# Antibody Fv variants against a Desulfosarcina ovata Mut7-C domain protein

Target, a ubiquitin Mut7-C domain-containing protein (possibly one domain of it): MKIRVRLYGTLGNDIPDHDRRTGKRVALPDGSKVSDLIAHLSIPPGKIGIITVDGNLAKAFDTLFEGNYVCMYHPIAGG

Starting Fv, heavy and light variable domains: VH: EVQLVESGGVLVKPGGSLKLSCAASGFNLDNYFISWVRQTPEKRLEWVATIVVGVDFIYYTDDVKGRFTVSRDNARNNLFLQMSHLRSEDTGIYYCSRIDFTFRTAFWGRGTTLTVSS VL: DIQMTQSPTSLSVSVGETVTITCRISENDYADVAWYQQKEGKSPQLLVYAVDELADGVPSRFSGSGSGTQYSLKINSLQSEDFGNYYCQHLEELPWTFGGGTKVEIK

The two are predicted to dock like this:
């Protein structure tokens, strides 16, 4: 399946082919979860504060589907 | 229909404390960024804090960190801004605002006025 | 932190004129930028999101543009109801700072 991921702030700085405006297209096996996407991108889980799928708050265990738009936001609270 | 109603703004002396309320209706708080934004007497807009209710996420601007606390009342769909050690530069109109996670919509309440003066 | 430097701080213009307001970001080579209109005695209202997308119900005389470090709001053929304050905001990362504002007033 193919999805689009957009990484806000500095999350995308080290991700090959991530464009700040359009994100990155990612291919994953059918049935992949949000946690599988994070692992595929090699983003340390502690660097991600909030994850959304198609505009809705998402959790690591949520299943992804063809055409999903995934956004990830920096953890910003130091407390 | 979507509504955000702020309340609790009054005149407070420097060093005082105050709790502002934001009553939300017509939407699920869990699926949005909810922010407190203040407008100074000079008409500048200053972002104060953001909460994402569904994941225990709260972020404060450095200027208010340690003095202001955002909280919620789950039963009544209300958010609060608890303020302490108030300064004259905290004077302004305090808005709560809702921004969706894709940043395509923004909804603002009417604001509540806080004056910090001797 | 990303700062928004908004200019001009004020404009004195006549109905029918074209207005351009600019914001410049202090860091990064892109920011997700929104524009707001605030009329006297009212709260801010969203005009433009995602740099160049009009919010629902916003007249087509408004347009947003920009890339890199510079972003603009344009009002073609300004109408009497367009007088007020305008603000840019970036939404790339917290803190989501605003530009200093632009007061658009009748000449």
């Amino acid at each position: 399946m193919k999805i689009r991921v957009r990484l806000y702030g500095t999350l995308g700085n080290d991700i090959p082919d991530h464009d700040r405006r359009t994100g990155k297209r990612v291919a994953l096996p059918d049935g992949s979860k949000v946690s599988d996407l994070i692992a595929h991108l090699s983003i340390p889980p502690g660097k991600i504060g909030i994850i959304t799928v198609d505009g809705n708050l998402a959790k690591a265990f949520d299943t992804l589907f063809e055409g999903n738009y995934v956004c990830m936001y920096h953890p910003i609270a130091g407390g | 229909e979507v509504q955000l109603v702020e309340s609790g703004g009054v005149l407070v002396k420097p060093g005082g404390s105050l709790k502002l309320s934001c009553a939300a209706s017509g939407f699920n708080l869990d699926n949005y960024f909810i922010s407190w934004v203040r407008q100074t007497p000079e008409k500048r807009l200053e972002w104060v804090a953001t909460i994402v209710v569904g994941v225990d996420f709260i972020y404060y601007t450095d200027d208010v960190k340690g003095r202001f606390t955002v909280s919620r009342d789950n039963a009544r769909n209300n958010l609060f801004l608890q303020m302490s050690h108030l300064r004259s530069e905290d004077t302004g109109i305090y808005y709560c605002s809702r921004i969706d996670f894709t940043f395509r919509t923004a909804f603002w309440g009417r604001g509540t006025t806080l004056t910090v003066s001797s | 932190d990303i700062q928004m430097t908004q200019s001009p701080t004020s404009l004195s213009v006549s109905v029918g004129e074209t207005v351009t307001i600019t914001c410049r970001i202090s860091e990064n080579d892109y920011a997700d930028v929104a524009w707001y209109q605030q009329k006297e005695g009212k709260s801010p209202q969203l005009l433009v999101y995602a740099v160049d997308e009009l919010a629902d119900g916003v007249p087509s005389r408004f347009s947003g543009s920009g890339s890199g470090t510079q972003y603009s709001l344009k009002i073609n053929s300004l109408q009497s109801e367009d007088f007020g304050n305008y603000y840019c905001q970036h939404l790339e990362e917290l803190p989501w700072t605003f530009g200093g504002g632009t007061k658009v007033e009748i000449k």

The site spans strand residues Arg6, Ile50, Thr52, Tyr69 and Tyr73 and loops carrying Tyr8, Gly9, Arg20, Arg21, Asp54 to Leu57 and His74 to Ala77. The heavy chain starts out covering mostly hydrophobic surface, while the light chain faces the arginines.

All structures and binding outcomes here are computational estimates, and none has been measured. Numbering runs sequentially along each chain. Antibody residues are marked heavy or light, and unmarked residues belong to the target. Each mutant is built on and compared with the baseline, the best design up to that point.

## 1. Heavy Phe101Leu + light Leu94Tyr

Heavy Phe101 in CDR-H3 rests on Thr52, Gly55 and Leu57, and its backbone hydrogen-bonds to Tyr73. Light Leu94 in CDR-L3 lies against Ile76. Binding after these substitutions is predicted to be weaker.

Heavy Leu101 keeps all but the Gly55 contact, while light Tyr94 leaves Ile76 and only grazes Ala77. Reduced hydrophobic packing at either position could be responsible.

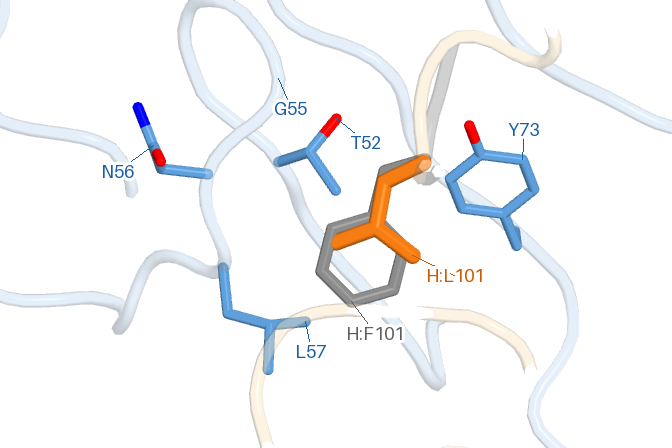
Heavy Phe101Leu near Thr52, Gly55, Leu57 and Tyr73, with the old side chain gray, the new one orange and target residues blue. Dashes in these pictures mark polar contacts in a single prediction; the text follows the consensus of the predictions, so the two can differ.

## 2. Heavy Gly54His + heavy Val55Thr

In CDR-H2, heavy Gly54 brushes Leu57 and heavy Val55 sits against it. Bottom line on this pair: much poorer predicted binding.

The mutant cannot be placed reliably on the target. Histidine may crowd a turn suited to glycine, and threonine brings a hydroxyl to a greasy contact, but their effects are not separated.

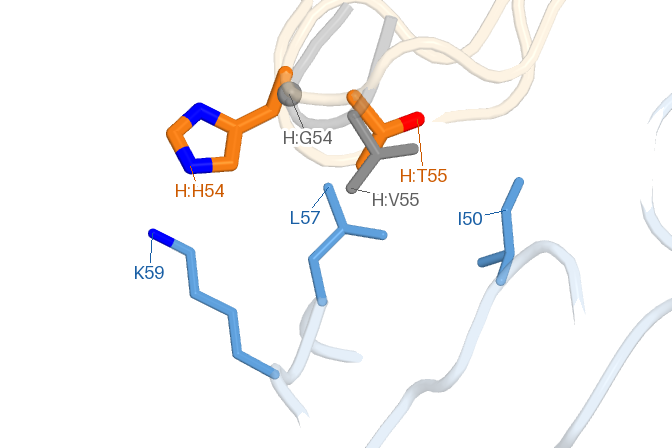
Heavy Gly54His + heavy Val55Thr with Ile50, Leu57 and Lys59.

## 3. Heavy Thr102Gln + light Leu91Gln

Heavy Thr102 in CDR-H3 has only a glancing contact with Gly55, as does light Leu91 in CDR-L3 with Tyr8. Together, these substitutions are predicted to favor binding, and the mutant becomes the baseline.

Heavy Gln102 settles against Gly55 and Tyr69, while light Gln91 stays marginal. Elsewhere, heavy Asn31 hydrogen-bonds to Asn56 and the light Tyr30 backbone to Arg20, though light Asp32 loses its salt bridge with Arg6. The longer reach of heavy Gln102 is a plausible, unisolated cause.

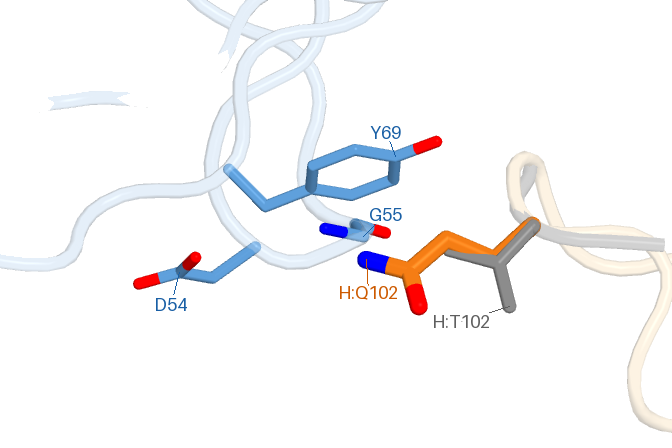
Heavy Thr102Gln with Asp54, Gly55 and Tyr69.

## 4. Light Leu94Tyr

In this baseline, light Leu94 just reaches Ile76. Binding after the substitution is predicted to be weaker, so leucine stays.

Tyrosine finds no stable contact with the target. Its rigid ring probably fits beside Ile76 less well than an aliphatic chain, which may also explain part of the loss in mutant 1.

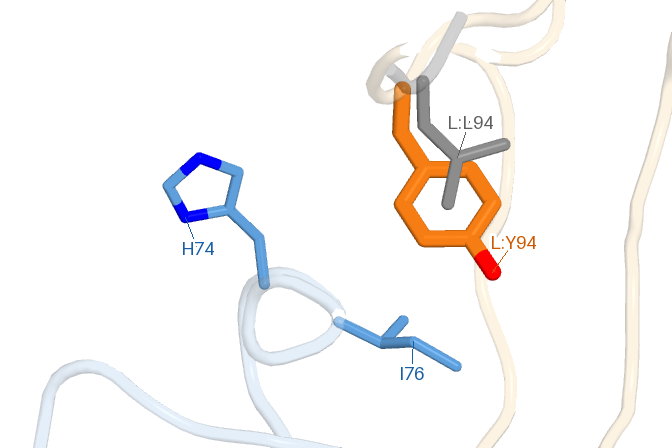
Light Leu94Tyr with His74 and Ile76.

## 5. Heavy Gln102Ala + light Tyr30Glu

Heavy Gln102 contacts Gly55 and Tyr69. Light Tyr30 in CDR-L1 lies along Arg20 and Arg21, with a backbone hydrogen bond to Arg20. Bottom line on the pair: poorer predicted binding.

Heavy Ala102 no longer holds a target contact. Light Glu30 retains the backbone bond but gives up the packing and sits near the like-charged Asp19. Either change could hurt, and nearby arginines do not guarantee a good site for an acid.

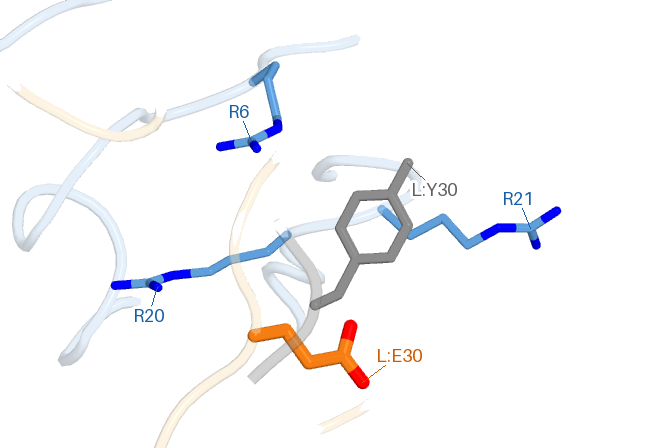
Light Tyr30Glu with Arg6, Arg20 and Arg21.

## 6. Heavy Phe33Pro

Heavy Phe33 in CDR-H1 leans on Tyr73. Proline here is predicted to strongly disfavor binding.

No dependable bound arrangement emerges. Proline removes the aromatic contact and the backbone NH, so it may both uncover Tyr73 and distort the loop.

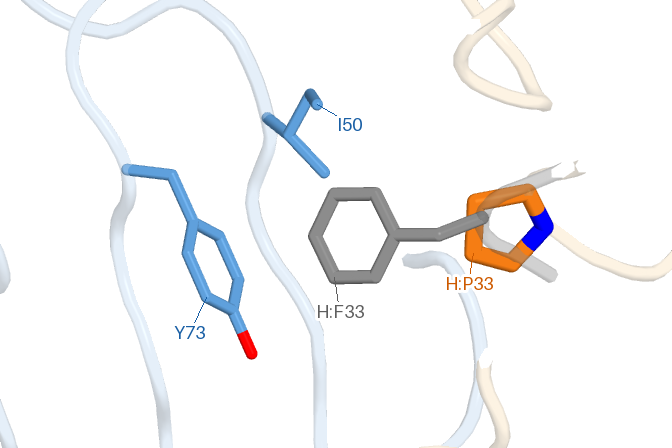
Heavy Phe33Pro laid onto the earlier design's pose, with Ile50 and Tyr73.

## 7. Heavy Gln102Val + light Glu92Trp

Heavy Gln102 meets Gly55 and Tyr69. Light Glu92 in CDR-L3 forms salt bridges with Arg6 and Arg20 and hydrogen-bonds to the Gly9 backbone. Binding after this pair is predicted to be far weaker.

The complex is too uncertain for its contacts to be read. Replacing a well-paired carboxylate with a bulky indole is the likelier cause, since the starting design accommodates threonine, similar in shape to valine, at heavy 102. Neither substitution is tested alone.

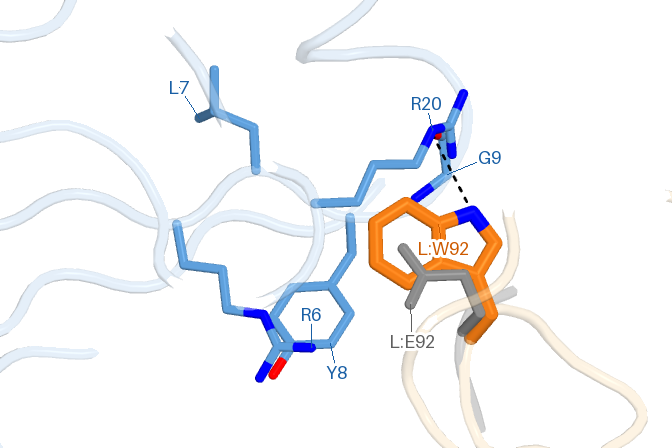
Light Glu92Trp with Arg6, Tyr8, Gly9 and Arg20.

## 8. Heavy Asn31Arg

Heavy Asn31 in CDR-H1 hydrogen-bonds to Asn56 and to the Leu57 backbone. Bottom line on arginine: predicted binding is essentially unaffected, and the baseline keeps asparagine.

Arginine preserves the Asn56 bond but drops the one to Leu57. The position seems to accept polar side chains of quite different lengths.

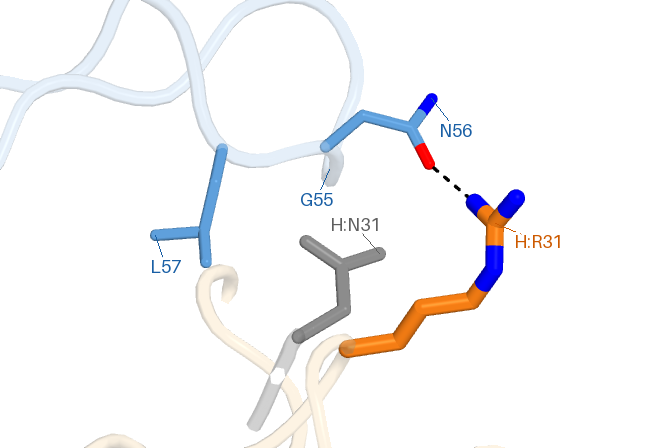
Heavy Asn31Arg with Gly55, Asn56 and Leu57.

## 9. Heavy Asp30Gly + light Gln91Glu

Heavy Asp30 in CDR-H1 skims Leu57, and light Gln91 skims Tyr8. These substitutions are predicted to strongly disfavor binding.

No reliable pose is found, which such slight contacts do not explain. Glycine might loosen CDR-H1, or the new charge might unsettle CDR-L3.

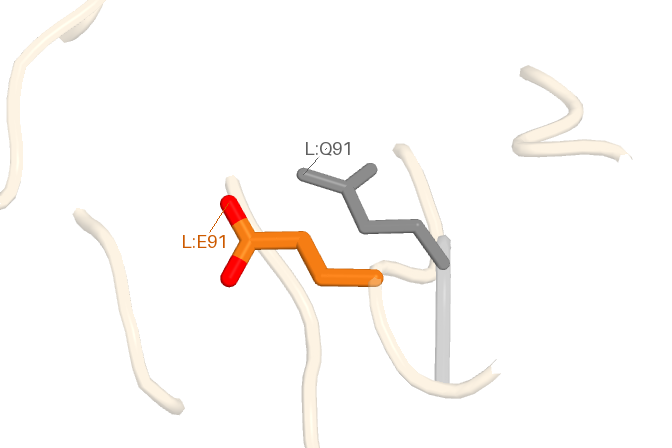
Light Gln91Glu, with no target residue close enough to be drawn.

## 10. Light Asp32Pro + light Leu94Met

Light Asp32 in CDR-L1 hydrogen-bonds to Tyr8, and light Leu94 is at the edge of contact with Ile76. Binding after this pair is predicted to be stronger, and both substitutions enter the baseline.

Light Met94 rests more fully on Ile76, while light Pro32 only grazes Arg6 and Tyr8. Light Asp29 gains a salt bridge with Arg20, and light Glu92 closes against Gly9. Proline may hold CDR-L1 in a useful shape and flexible methionine may fit better, but the credit cannot be divided.

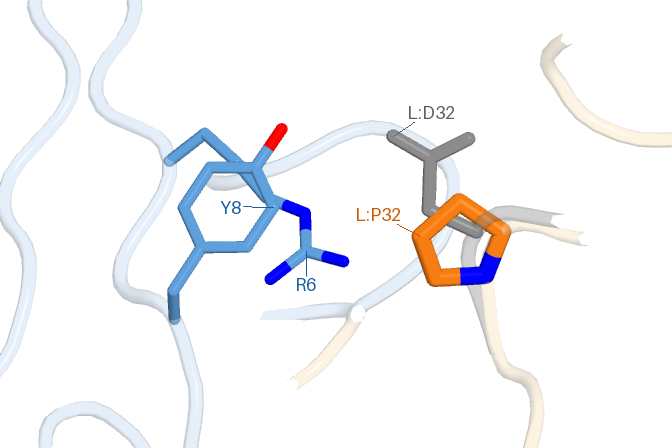
Light Asp32Pro with Arg6 and Tyr8.

## 11. Heavy Phe57Met + light Pro32Tyr

Heavy Phe57 in CDR-H2 covers Gly49, Pro75 and Ile76, while light Pro32 lightly meets Arg6 and Tyr8. Bottom line on these substitutions: much poorer predicted binding.

Heavy Met57 trades Ile76 for Ile50. Light Tyr32 fits against Arg6 and Tyr8 and hydrogen-bonds to Arg6. However, light Glu27 loses its salt bridge with Arg20, light Asp29 its packing there, and heavy Val52 its contact with Leu57. The new contacts may come at the price of shifting the wider interface.

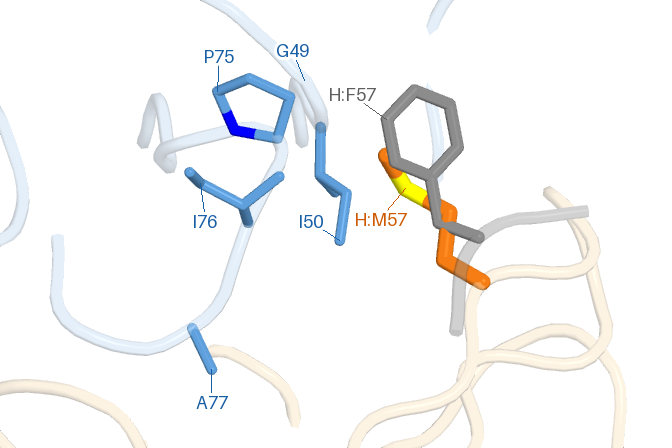
Heavy Phe57Met with Gly49, Ile50, Pro75 and Ile76.

## 12. Heavy Phe103Met

Heavy Phe103 in CDR-H3 sits against Tyr8 and Tyr73. Methionine is predicted to have a roughly neutral influence on binding and is not carried forward.

It reaches both tyrosines, suggesting that hydrophobic bulk matters more here than aromaticity. Nearby, heavy Phe101 picks up Gly55 as heavy Gln102 lets go of Tyr69.

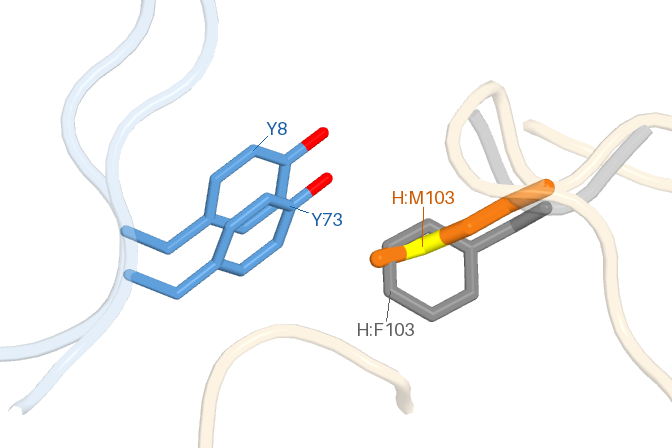
Heavy Phe103Met with Tyr8 and Tyr73.

## 13. Heavy Val52Ile

Heavy Val52 in CDR-H2 nestles against Ile50 and Leu57. Binding after the change to isoleucine is predicted to be weaker.

The local partners are the same, but light Glu27, light Asp29 and light Tyr30 each lose an interaction with Arg20. The extra carbon may tilt the Fv enough to disturb the other side of the interface.

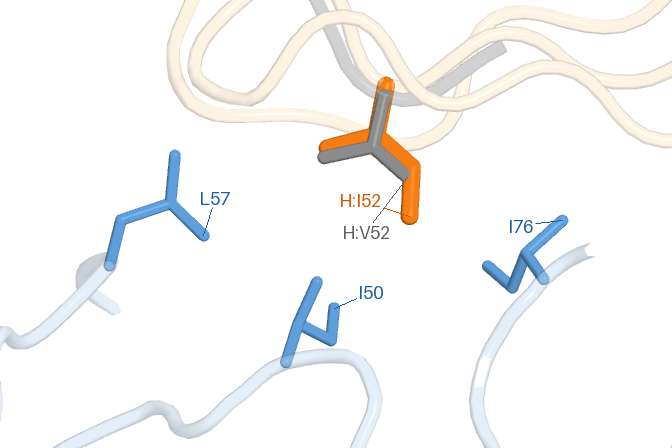
Heavy Val52Ile with Ile50, Leu57 and Ile76.

## 14. Light Gln91Leu

Light Gln91 makes only faint contact with Tyr8, and this substitution restores the starting residue. Bottom line on leucine: improved predicted binding, making this the baseline.

Target contacts do not explain the gain: leucine is equally peripheral, and heavy Tyr59 and light Met94 both lose their packing on Ile76. Leucine may support the Fv's own structure better than glutamine or glutamate. The result also points to heavy Gln102 as the useful half of mutant 3, although the background now differs.

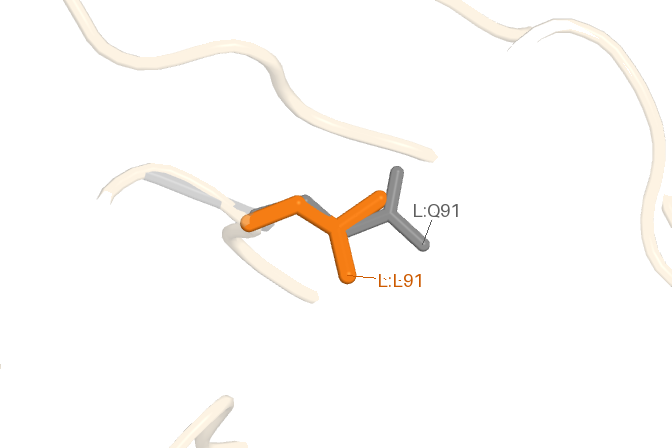
Light Gln91Leu, with no target residue near enough to appear.

## 15. Heavy Phe101Leu + heavy Gln102Asp

Heavy Phe101 covers Thr52 and Leu57 and bonds to Tyr73 through its backbone, while heavy Gln102 contacts Gly55 and Tyr69. This pair is predicted to disfavor binding.

Heavy Leu101 keeps those contacts, but the shorter heavy Asp102 misses Tyr69 and scarcely reaches Gly55. Light Asp52 also loses its salt bridge with Arg21. Lost reach and a negative charge near the target's Asp54 may contribute, as may the leucine.

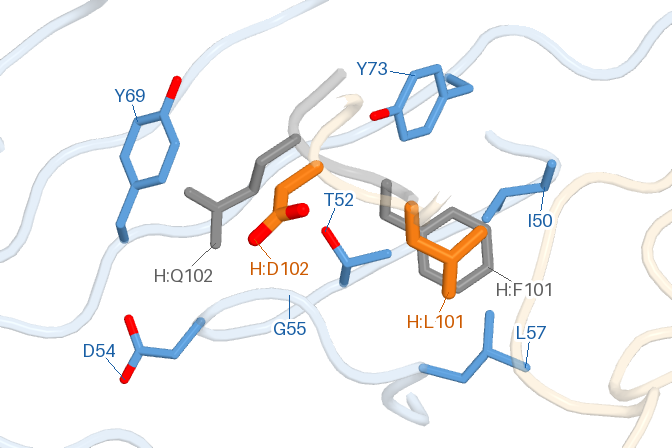
Heavy Phe101Leu + heavy Gln102Asp with Thr52, Asp54, Gly55, Leu57, Tyr69 and Tyr73.

## 16. Light Asp29Lys + light Pro32Ser

Light Asp29 in CDR-L1 lies against Arg20 and forms a salt bridge with it, while light Pro32 brushes Arg6 and Tyr8. Binding after these substitutions is predicted to be weaker.

Light Lys29 has no lasting target contact, and light Ser32 remains marginal. The Arg20 bonds from light Glu27 and light Tyr30 also disappear. Charge reversal beside an arginine is a likely cause, though serine may also relax the loop.

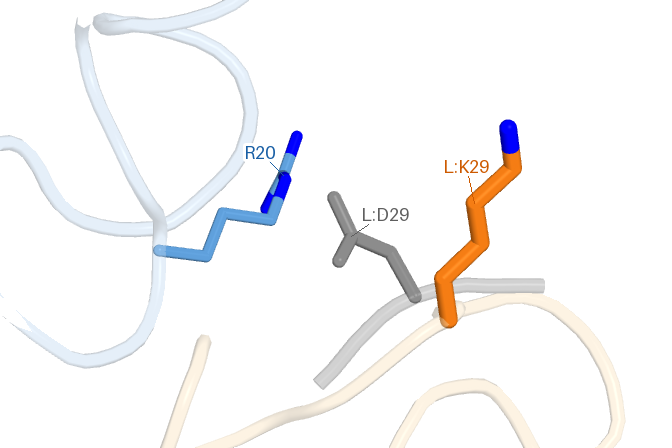
Light Asp29Lys with Arg20.

## 17. Heavy Phe33Leu

The heavy Phe33 ring rests on Tyr73. Bottom line on leucine: poorer predicted binding.

Leucine fails to hold Tyr73, and light-chain contacts with Arg20 and Gly9 thin out. The loss is milder than with proline, but both results suggest that this position needs the ring's reach and flat face.

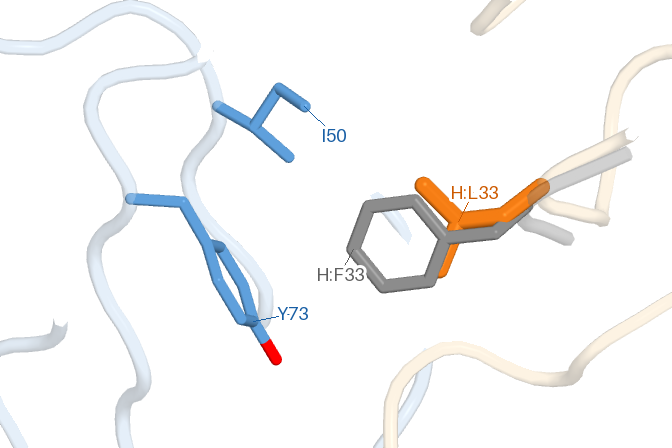
Heavy Phe33Leu with Ile50 and Tyr73.

## 18. Heavy Phe101Leu

Heavy Phe101 lies over Thr52 and Leu57, with its backbone bonded to Tyr73. On its own, leucine is predicted to disfavor binding.

Those contacts persist, but heavy Asn31 loses its bond to Asn56 and light Asp52 its salt bridge with Arg21. The larger ring probably seats the Fv better, consistent with mutants 1 and 15.

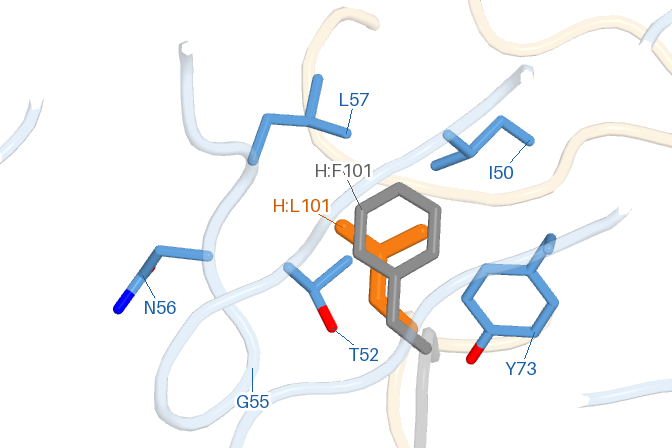
Heavy Phe101Leu with Ile50, Thr52, Gly55, Leu57 and Tyr73.

## The best design

Mutant 14 is the best overall, with a confidently modelled interface and far better predicted binding than the start. It carries heavy Thr102Gln + light Asp32Pro + light Leu94Met.

Final sequence: VH: EVQLVESGGVLVKPGGSLKLSCAASGFNLDNYFISWVRQTPEKRLEWVATIVVGVDFIYYTDDVKGRFTVSRDNARNNLFLQMSHLRSEDTGIYYCSRIDFQFRTAFWGRGTTLTVSS VL: DIQMTQSPTSLSVSVGETVTITCRISENDYAPVAWYQQKEGKSPQLLVYAVDELADGVPSRFSGSGSGTQYSLKINSLQSEDFGNYYCQHLEEMPWTFGGGTKVEIK

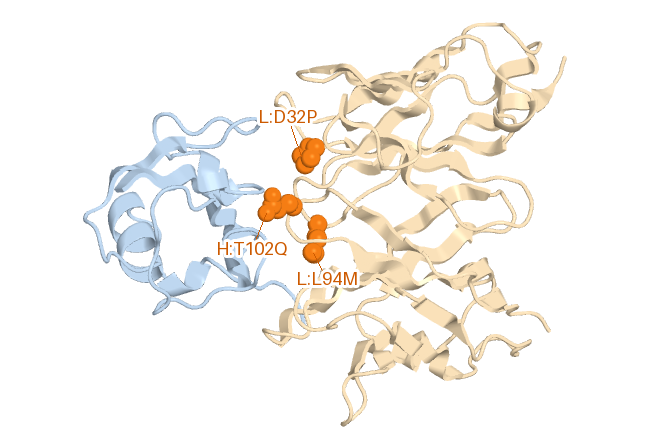
The whole final complex, with the target pale blue, the binder pale orange and side chains that differ from the start as orange spheres.

## What the target wants

On the heavy chain, the predictions favor phenylalanine at 33 against Tyr73 and at 101 over Thr52 and Leu57, with compact valine at 52 beside Ile50. Heavy 102 does best with glutamine, long and neutral, reaching Gly55 and Tyr69. Heavy 103 accepts phenylalanine or methionine against Tyr8 and Tyr73, and heavy 31 accepts asparagine or arginine.

On the light chain, they favor acids at 27, 29, 52 and 92 facing Arg6, Arg20 and Arg21, with tyrosine at 30 lying along the latter two. Leucine is preferred at light 91. Proline at light 32 and methionine at light 94 are supported as a pair.

The predictions argue against replacing the heavy 33 or 101 rings with smaller residues, enlarging heavy 52, or placing tyrosine at light 94. Evidence from paired substitutions also cautions against removing acids near Arg20, adding one near Asp19, putting bulk at light 32, or altering heavy Gly54, Val55 and Phe57.